# Mutations in a minibinder against an AlpA family phage regulatory protein

The target is an AlpA family phage regulatory protein from Pseudomonadota. Its site comprises helical segments and a short loop, with hydrophobic side chains set among arginines. The binder is an 81-residue miniprotein. All structures and effects on binding are computational predictions, not measurements.

Target: MSETPHLISLNEACRLTSLSRTAINRWRDLGRFPKAVPMGDRRVAFIRAEVEEWIRDRIAAARGRAA

Starting binder: SEEEEEASEEELEELMGGEVTVKNFDVRANYITRNGKDDPDMARGRLYVMIEALEAEGQISPSEAAELREKAEALIAEIMQ

Predicted complex (target, then binder):
């Protein structure tokens, strides 16, 4: 097991993506945002590396269209 | 209309936690790019994410989104210089 996965809160995901909670929740509802990790209550967390990869995917999708 | 005043670092961080709008796009984009020199691809991705959000919410048209992507690329090119 890798010891490198960092869990970030929804608030931290907002800061990382530069999106509001409303925008992230919209992307989650569409199934277009990394899956949340259940915290055993109503809180959710995300794997930071997955959110970063998702951000980079926005570039790759746009560049794939150009290429 | 107080567009001339520069926001403090704390005000900028609070802005980044709010909603992306057409009015605040330039301020948010400047914040992203000035903090993105160490990882320009991440900065570019964050700009693209904001533009997608504006378009998905109906705040901009597809042609306006294309214009903002060109602006975003120009900003990234400057920090890569």
């Amino acid at each position: 097991m890798s010891e490198t996965p960092h869990l970030i809160s929804l608030n931290e995901a907002c800061r990382l993506t530069s999106l509001s909670r409303t925008a992230i929740n919209r992307w989650r509802d569409l199934g277009r945002f990394p899956k949340a990790v259940p915290m055993g209550d109503r809180r959710v967390a995300f794997i930071r590396a997955e959110v970063e990869e998702w951000i980079r995917d926005r570039i790759a999708a746009a560049r794939g269209r150009a290429a | 209309s107080e567009e001339e005043e520069e926001a403090s670092e704390e005000e900028l961080e609070e802005l980044m936690g709010g909603e992306v709008t057409v009015k605040n796009f330039d301020v948010r984009a400047n914040y992203i790019t000035r903090n993105g020199k160490d990882d320009p691809d991440m900065a570019r991705g964050r700009l693209y994410v904001m533009i997608e959000a504006l378009e998905a919410e109906g705040q901009i048209s597809p042609s306006e989104a294309a214009e903002l992507r060109e602006k975003a690329e120009a900003l990234i090119a400057e920090i890569m210089q």

The binder meets the site mainly through helix 3. Each variant is built on, and compared with, the best design so far, called the incumbent.

## D41E+G45P

The D41E+G45P variant shows sharply reduced predicted binding. In binder helix 3, Asp41 grazes target Arg56 and Ile59, and Gly45 grazes target Ile55 and Ile59. The variant cannot be placed reliably. Proline may distort the helix, although this pair does not separate the mutations.

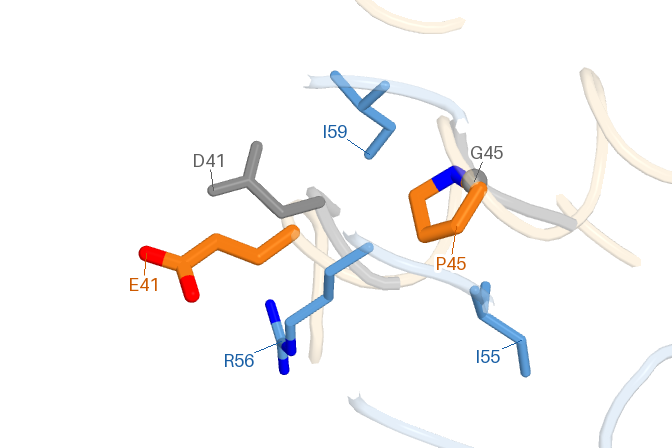
G45P and D41E, overlaid on the earlier pose near target Ile55, Arg56 and Ile59, with old side chains gray, new ones orange and target residues blue. These views use one predicted model apiece and draw its polar contacts as dashes; a bond that most other predictions lack is treated as absent in the text.

## R44V

Predicted binding, given R44V, drops. Binder Arg44, in helix 3, rests against target Ile59, despite the like charge of target Arg63 nearby. Valine only brushes both, and binder Arg46 loses its packing against target Ile55. Arginine's long aliphatic stem may be worth more than any repulsion costs.

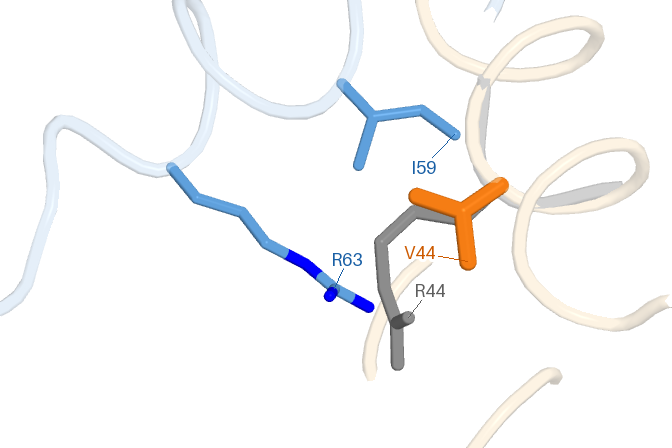
R44V beside target Ile59 and Arg63.

## E57A

Carrying E57A, the binder forms a predicted interaction that roughly matches the incumbent's. Binder Glu57, in helix 3, lies against target Arg26 and forms a salt bridge with it; alanine makes no stable contact. Binder Ala53 gains packing against target Trp27, while binder Arg46 loses its links to target Arg15, Ser18 and Ile55. The bridge appears dispensable, but the incumbent stays.

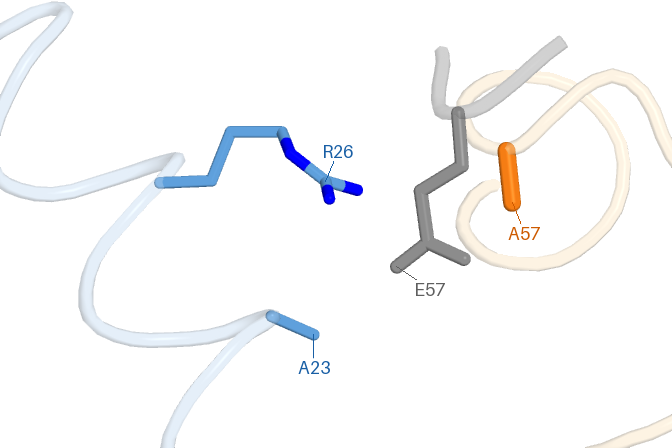
E57A near target Ala23 and Arg26.

## M42R

The M42R variant shows greatly reduced predicted binding. Binder Met42, in helix 3, nestles against target Glu52, Ile55 and Arg56. With arginine, no dependable pose emerges. A positive charge probably fits poorly between a hydrophobic side chain and another arginine, even with a glutamate nearby.

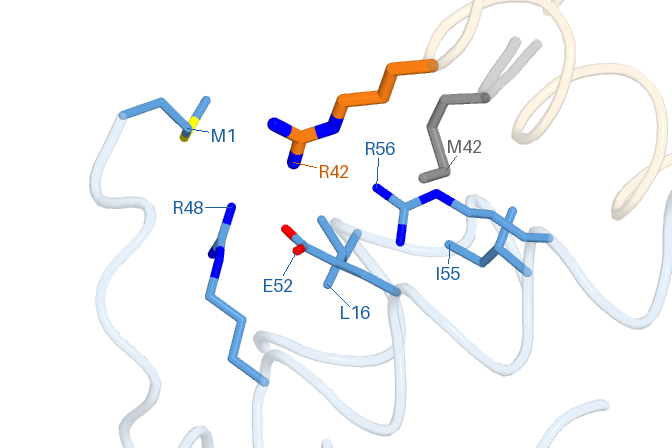
M42R among target residues including Glu52, Ile55 and Arg56.

## D41N+E52D

With D41N+E52D, modelled binding drops. Binder Asn41 keeps aspartate's faint contacts with target Arg56 and Ile59. Further along helix 3, binder Asp52 preserves glutamate's salt bridge with target Arg58 but loses its packing against target Trp27. Binder Arg46 also loses its hydrogen bond to target Ser18. Shortening residue 52 or neutralizing residue 41 could each be responsible.

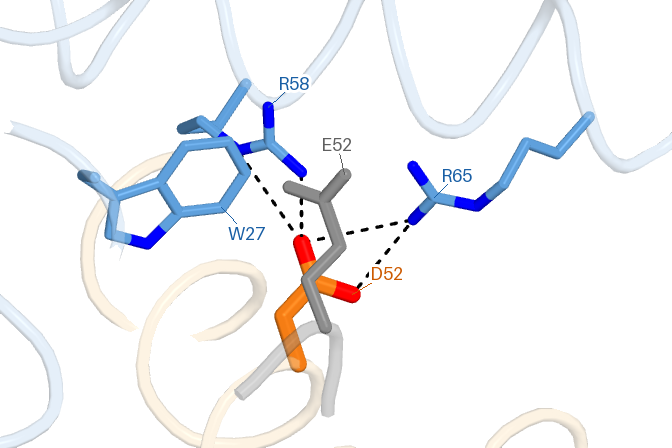
E52D near target Trp27, Arg58 and Arg65.

## V20A+R46H

Carrying V20A+R46H, the binder is predicted to interact far more weakly than the incumbent. Binder Val20, in a loop, just reaches target Ser18. Binder Arg46, in helix 3, hydrogen-bonds to target Ser18 and the backbone of Arg15 and Leu16, and leans on Ile55. The variant's placement is uncertain. Histidine's shorter reach is a plausible cause, though V20A may contribute.

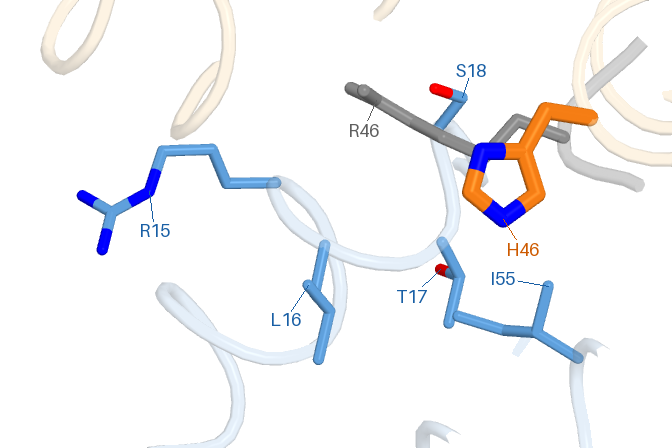
R46H near target Arg15, Leu16, Ser18 and Ile55.

## G45A

The G45A variant shows much weaker predicted binding. Binder Gly45 lies close to target Ile55 and Ile59, and adding just a methyl group leaves no reliable pose. Alanine normally suits helices, so crowding is the likely explanation, and it would apply to proline too.

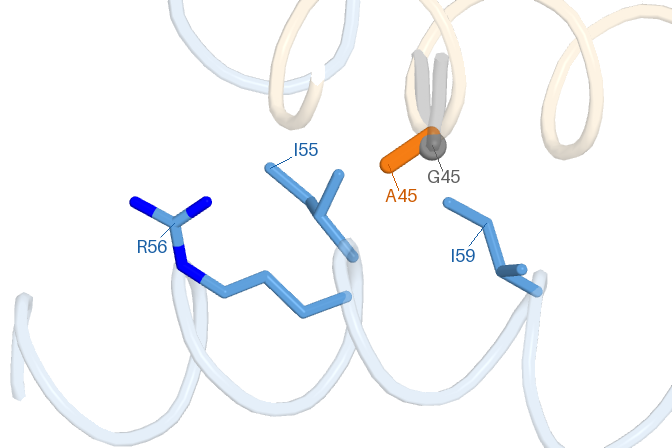
G45A facing target Ile55, Arg56 and Ile59.

## E57Q

Predicted binding, given E57Q, stays about level. Neutral glutamine gives up binder Glu57's packing and salt bridge with target Arg26 and finds no lasting replacement. As with alanine, the loss seems cheap, perhaps because water competes for this charge pair. The incumbent is retained.

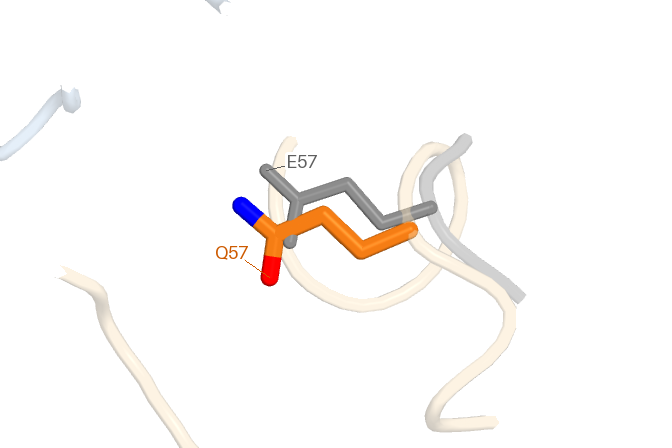
E57Q, with the old binder overlaid on the new pose and no target residue near enough to draw.

## R44W+E52Q

Carrying R44W+E52Q, the binder forms a far weaker predicted interaction than the incumbent. Tryptophan puts a bulky ring where binder Arg44 meets target Ile59. Glutamine removes the charge that pairs binder Glu52, beside target Trp27, with target Arg58. The complex is not confidently modelled, and either mutation could explain that.

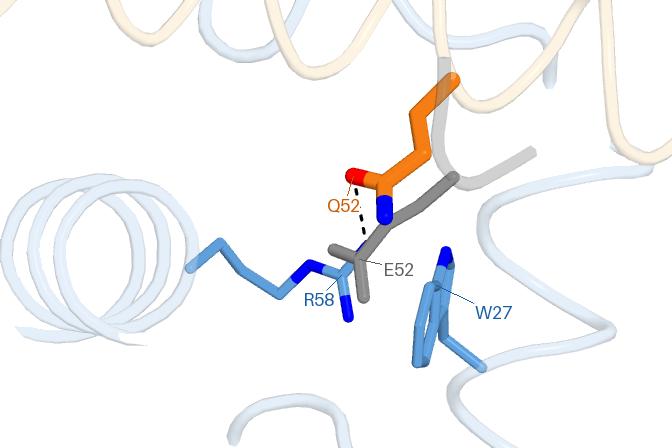
E52Q near target Trp27 and Arg58.

## R44Y

The R44Y variant shows severely reduced predicted binding. Tyrosine replaces binder Arg44 beside target Ile59 and Arg63, and no trustworthy pose results. A rigid ring probably cannot follow the path of arginine's flexible chain, which may also apply to tryptophan.

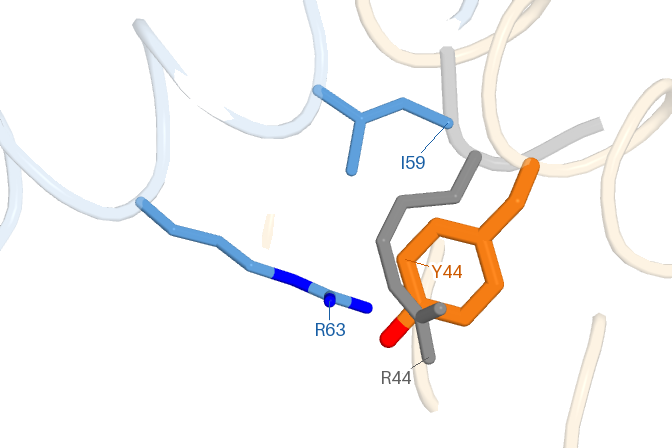
R44Y beside target Ile59 and Arg63.

## E19Q+R44T

With E19Q+R44T, computed binding drops. In a binder loop, Glu19 skims target Ser20 and Thr22, whereas glutamine settles against Ser20. Binder Thr44 retains packing against target Ile59. Binder Arg46, however, loses its hydrogen bonds to target Arg15 and Ser18 and approaches the like-charged target Arg48. Neither mutation is isolated, but touching Ile59 from position 44 does not appear sufficient.

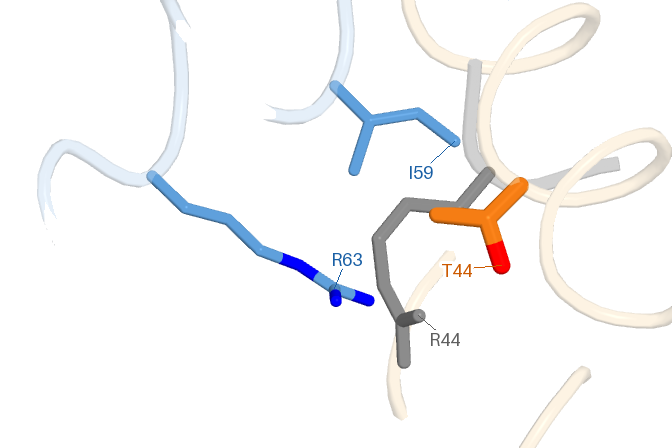
R44T beside target Ile59 and Arg63.

## D41E

Carrying D41E alone, the binder forms a stronger predicted interaction and becomes the incumbent. Binder Asp41 grazes target Arg56 and Ile59, and glutamate grazes only Ile59, so contacts do not explain the gain. Glutamate's greater helix propensity may help. The result points to proline as the liability in D41E+G45P.

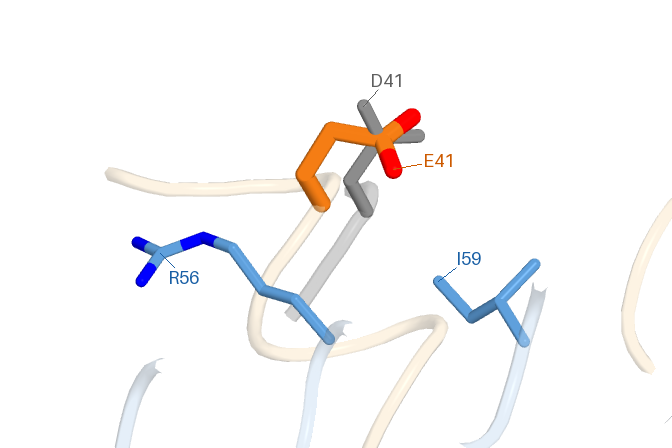
D41E near target Arg56 and Ile59.

## A53Y

The A53Y variant shows improved predicted binding and is carried forward with D41E. Binder Ala53, in helix 3, scarcely reaches target Leu19. Tyrosine lies against target Leu19, Ala23 and Trp27, and binder Tyr48 gains packing against target Arg58. The ring probably covers a hydrophobic patch that alanine leaves open.

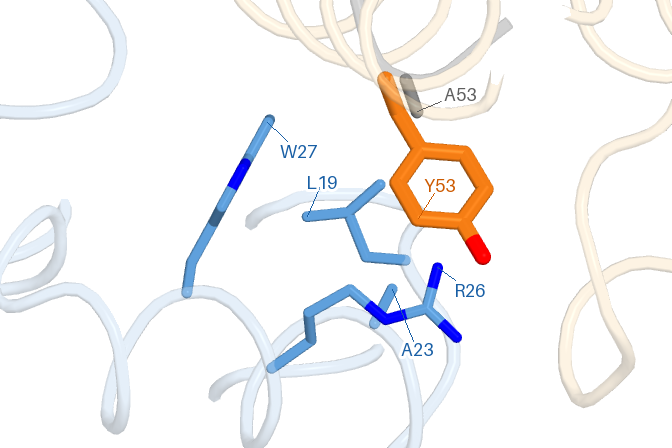
A53Y among target Leu19, Ala23, Arg26 and Trp27.

## V49L+E73R

Predicted binding, given V49L+E73R, drops steeply. In the incumbent, Val49 of helix 3 sits among target Leu19, Trp27, Trp54, Ile55 and Arg58; leucine trades Trp27 for Thr17. In helix 4, arginine abolishes binder Glu73's salt bridge with target Arg63.

Binder Ile32 and Arg46 gain packing against target Ser18 and Thr17, respectively, while binder Met50 and Tyr53 lose it against target Ser18 and Leu19. Leucine may shift the helix, but the charge reversal could also account for the decline.

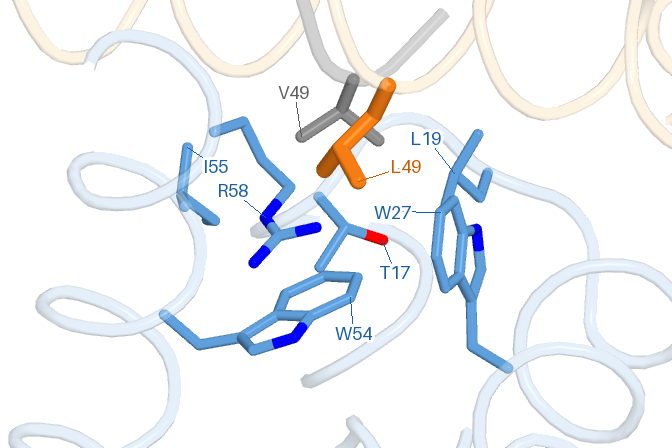
V49L among target Thr17, Leu19, Trp27, Trp54, Ile55 and Arg58.

## E73M

Carrying E73M, the binder is expected to interact far more weakly than the incumbent. Methionine cannot keep binder Glu73's salt bridge with target Arg63 and makes no persistent contact. Binder Val49 also loses its packing against target Ile55. Both substitutions at position 73 remove the negative charge, suggesting that this bridge matters.

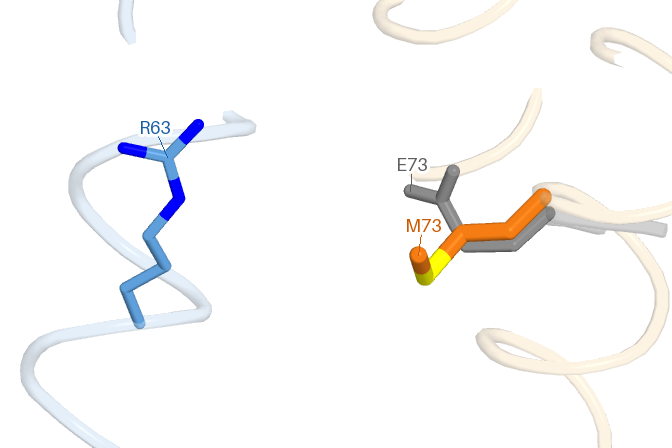
E73M near target Arg63.

## V49H

The V49H variant shows heavily reduced predicted binding. Binder Val49 occupies the largely hydrophobic pocket around target Leu19, Trp54 and Ile55, and with histidine the pose becomes unreliable. The ring is probably too large and polar. A tight pocket would also fit the leucine result.

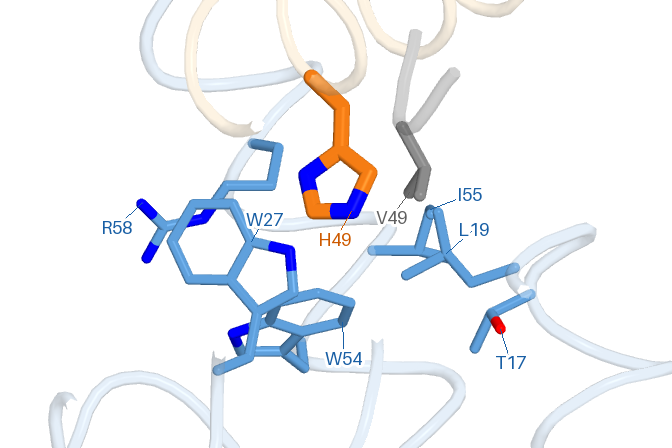
V49H among target residues including Leu19, Trp54 and Ile55.

## G17A+A56S

With G17A+A56S, predicted binding rises, and both mutations join the incumbent. Neither binder Gly17, in helix 1, nor Ala56, in helix 3, makes a consistent target contact. The new Ala17 lightly touches target Ser20, and Ser56 lightly touches target Trp27. These contacts explain little. Alanine may stabilize helix 1, but neither mutation can be credited alone.

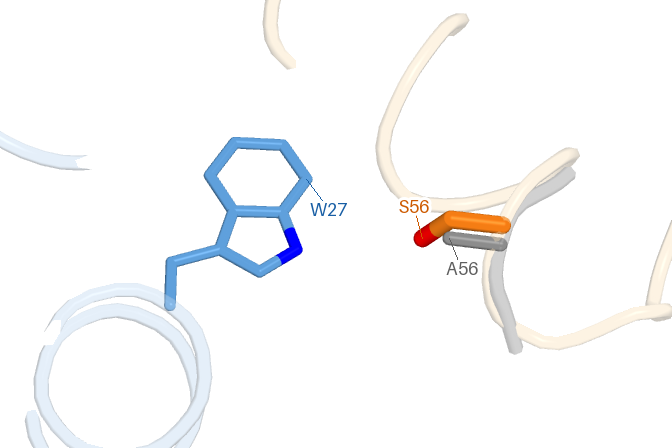
A56S near target Trp27.

## S56D

Carrying S56D, the binder forms a predicted interaction about equal to the incumbent's. Binder Ser56 only brushes target Trp27, whereas aspartate hydrogen-bonds to it and forms salt bridges with target Arg26 and Arg32. The cost of stripping water from these charges may offset the new bonds. Serine is kept.

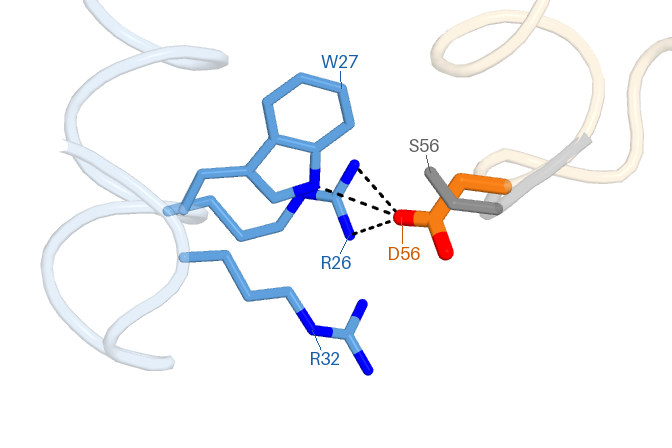
S56D with target Arg26, Trp27 and Arg32.

## Final design

The best design carries G17A+D41E+A53Y+A56S. Its predicted binding is far better than the starting binder's, and its interface is modelled with confidence.

Final binder: SEEEEEASEEELEELMAGEVTVKNFDVRANYITRNGKDDPEMARGRLYVMIEYLESEGQISPSEAAELREKAEALIAEIMQ

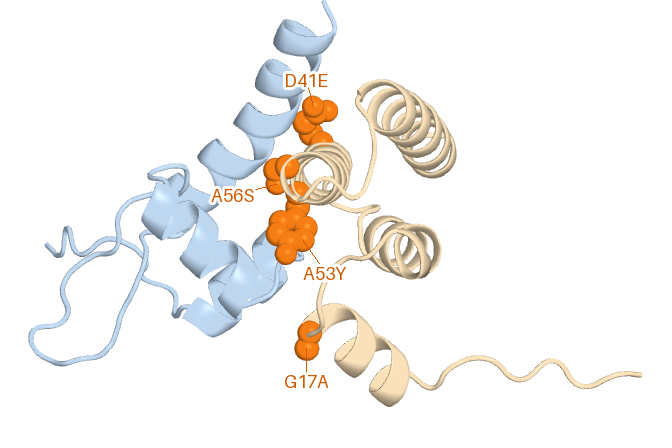
The final complex, with the target pale blue, the binder pale orange and side chains that differ from the start as orange spheres.

## What the predictions favor

The predictions favor a helix closely fitted to the target's hydrophobic surface. On the binder, that means methionine at 42 against target Ile55, glycine at 45, compact valine at 49 among target Leu19, Trp54 and Ile55, and tyrosine at 53 across target Leu19, Ala23 and Trp27. Binder position 44 does best with arginine along target Ile59, and position 41 prefers glutamate to aspartate.

Among polar contacts, binder Glu73 opposite target Arg63 has the clearest support. Binder Arg46, at the backbone of target Leu16, and binder Glu52, between target Trp27 and Arg58, also seem worth keeping, although both are mutated only in pairs. The same caution applies to binder Ala17 and Ser56.

The predictions disfavor a side chain at binder position 45, arginine at 42, aromatic or short branched residues at 44, histidine at 49 and loss of the acid at 73. Salt bridges need individual evaluation: removing one to target Arg26 from binder position 57, or adding one from position 56, leaves predicted binding about the same.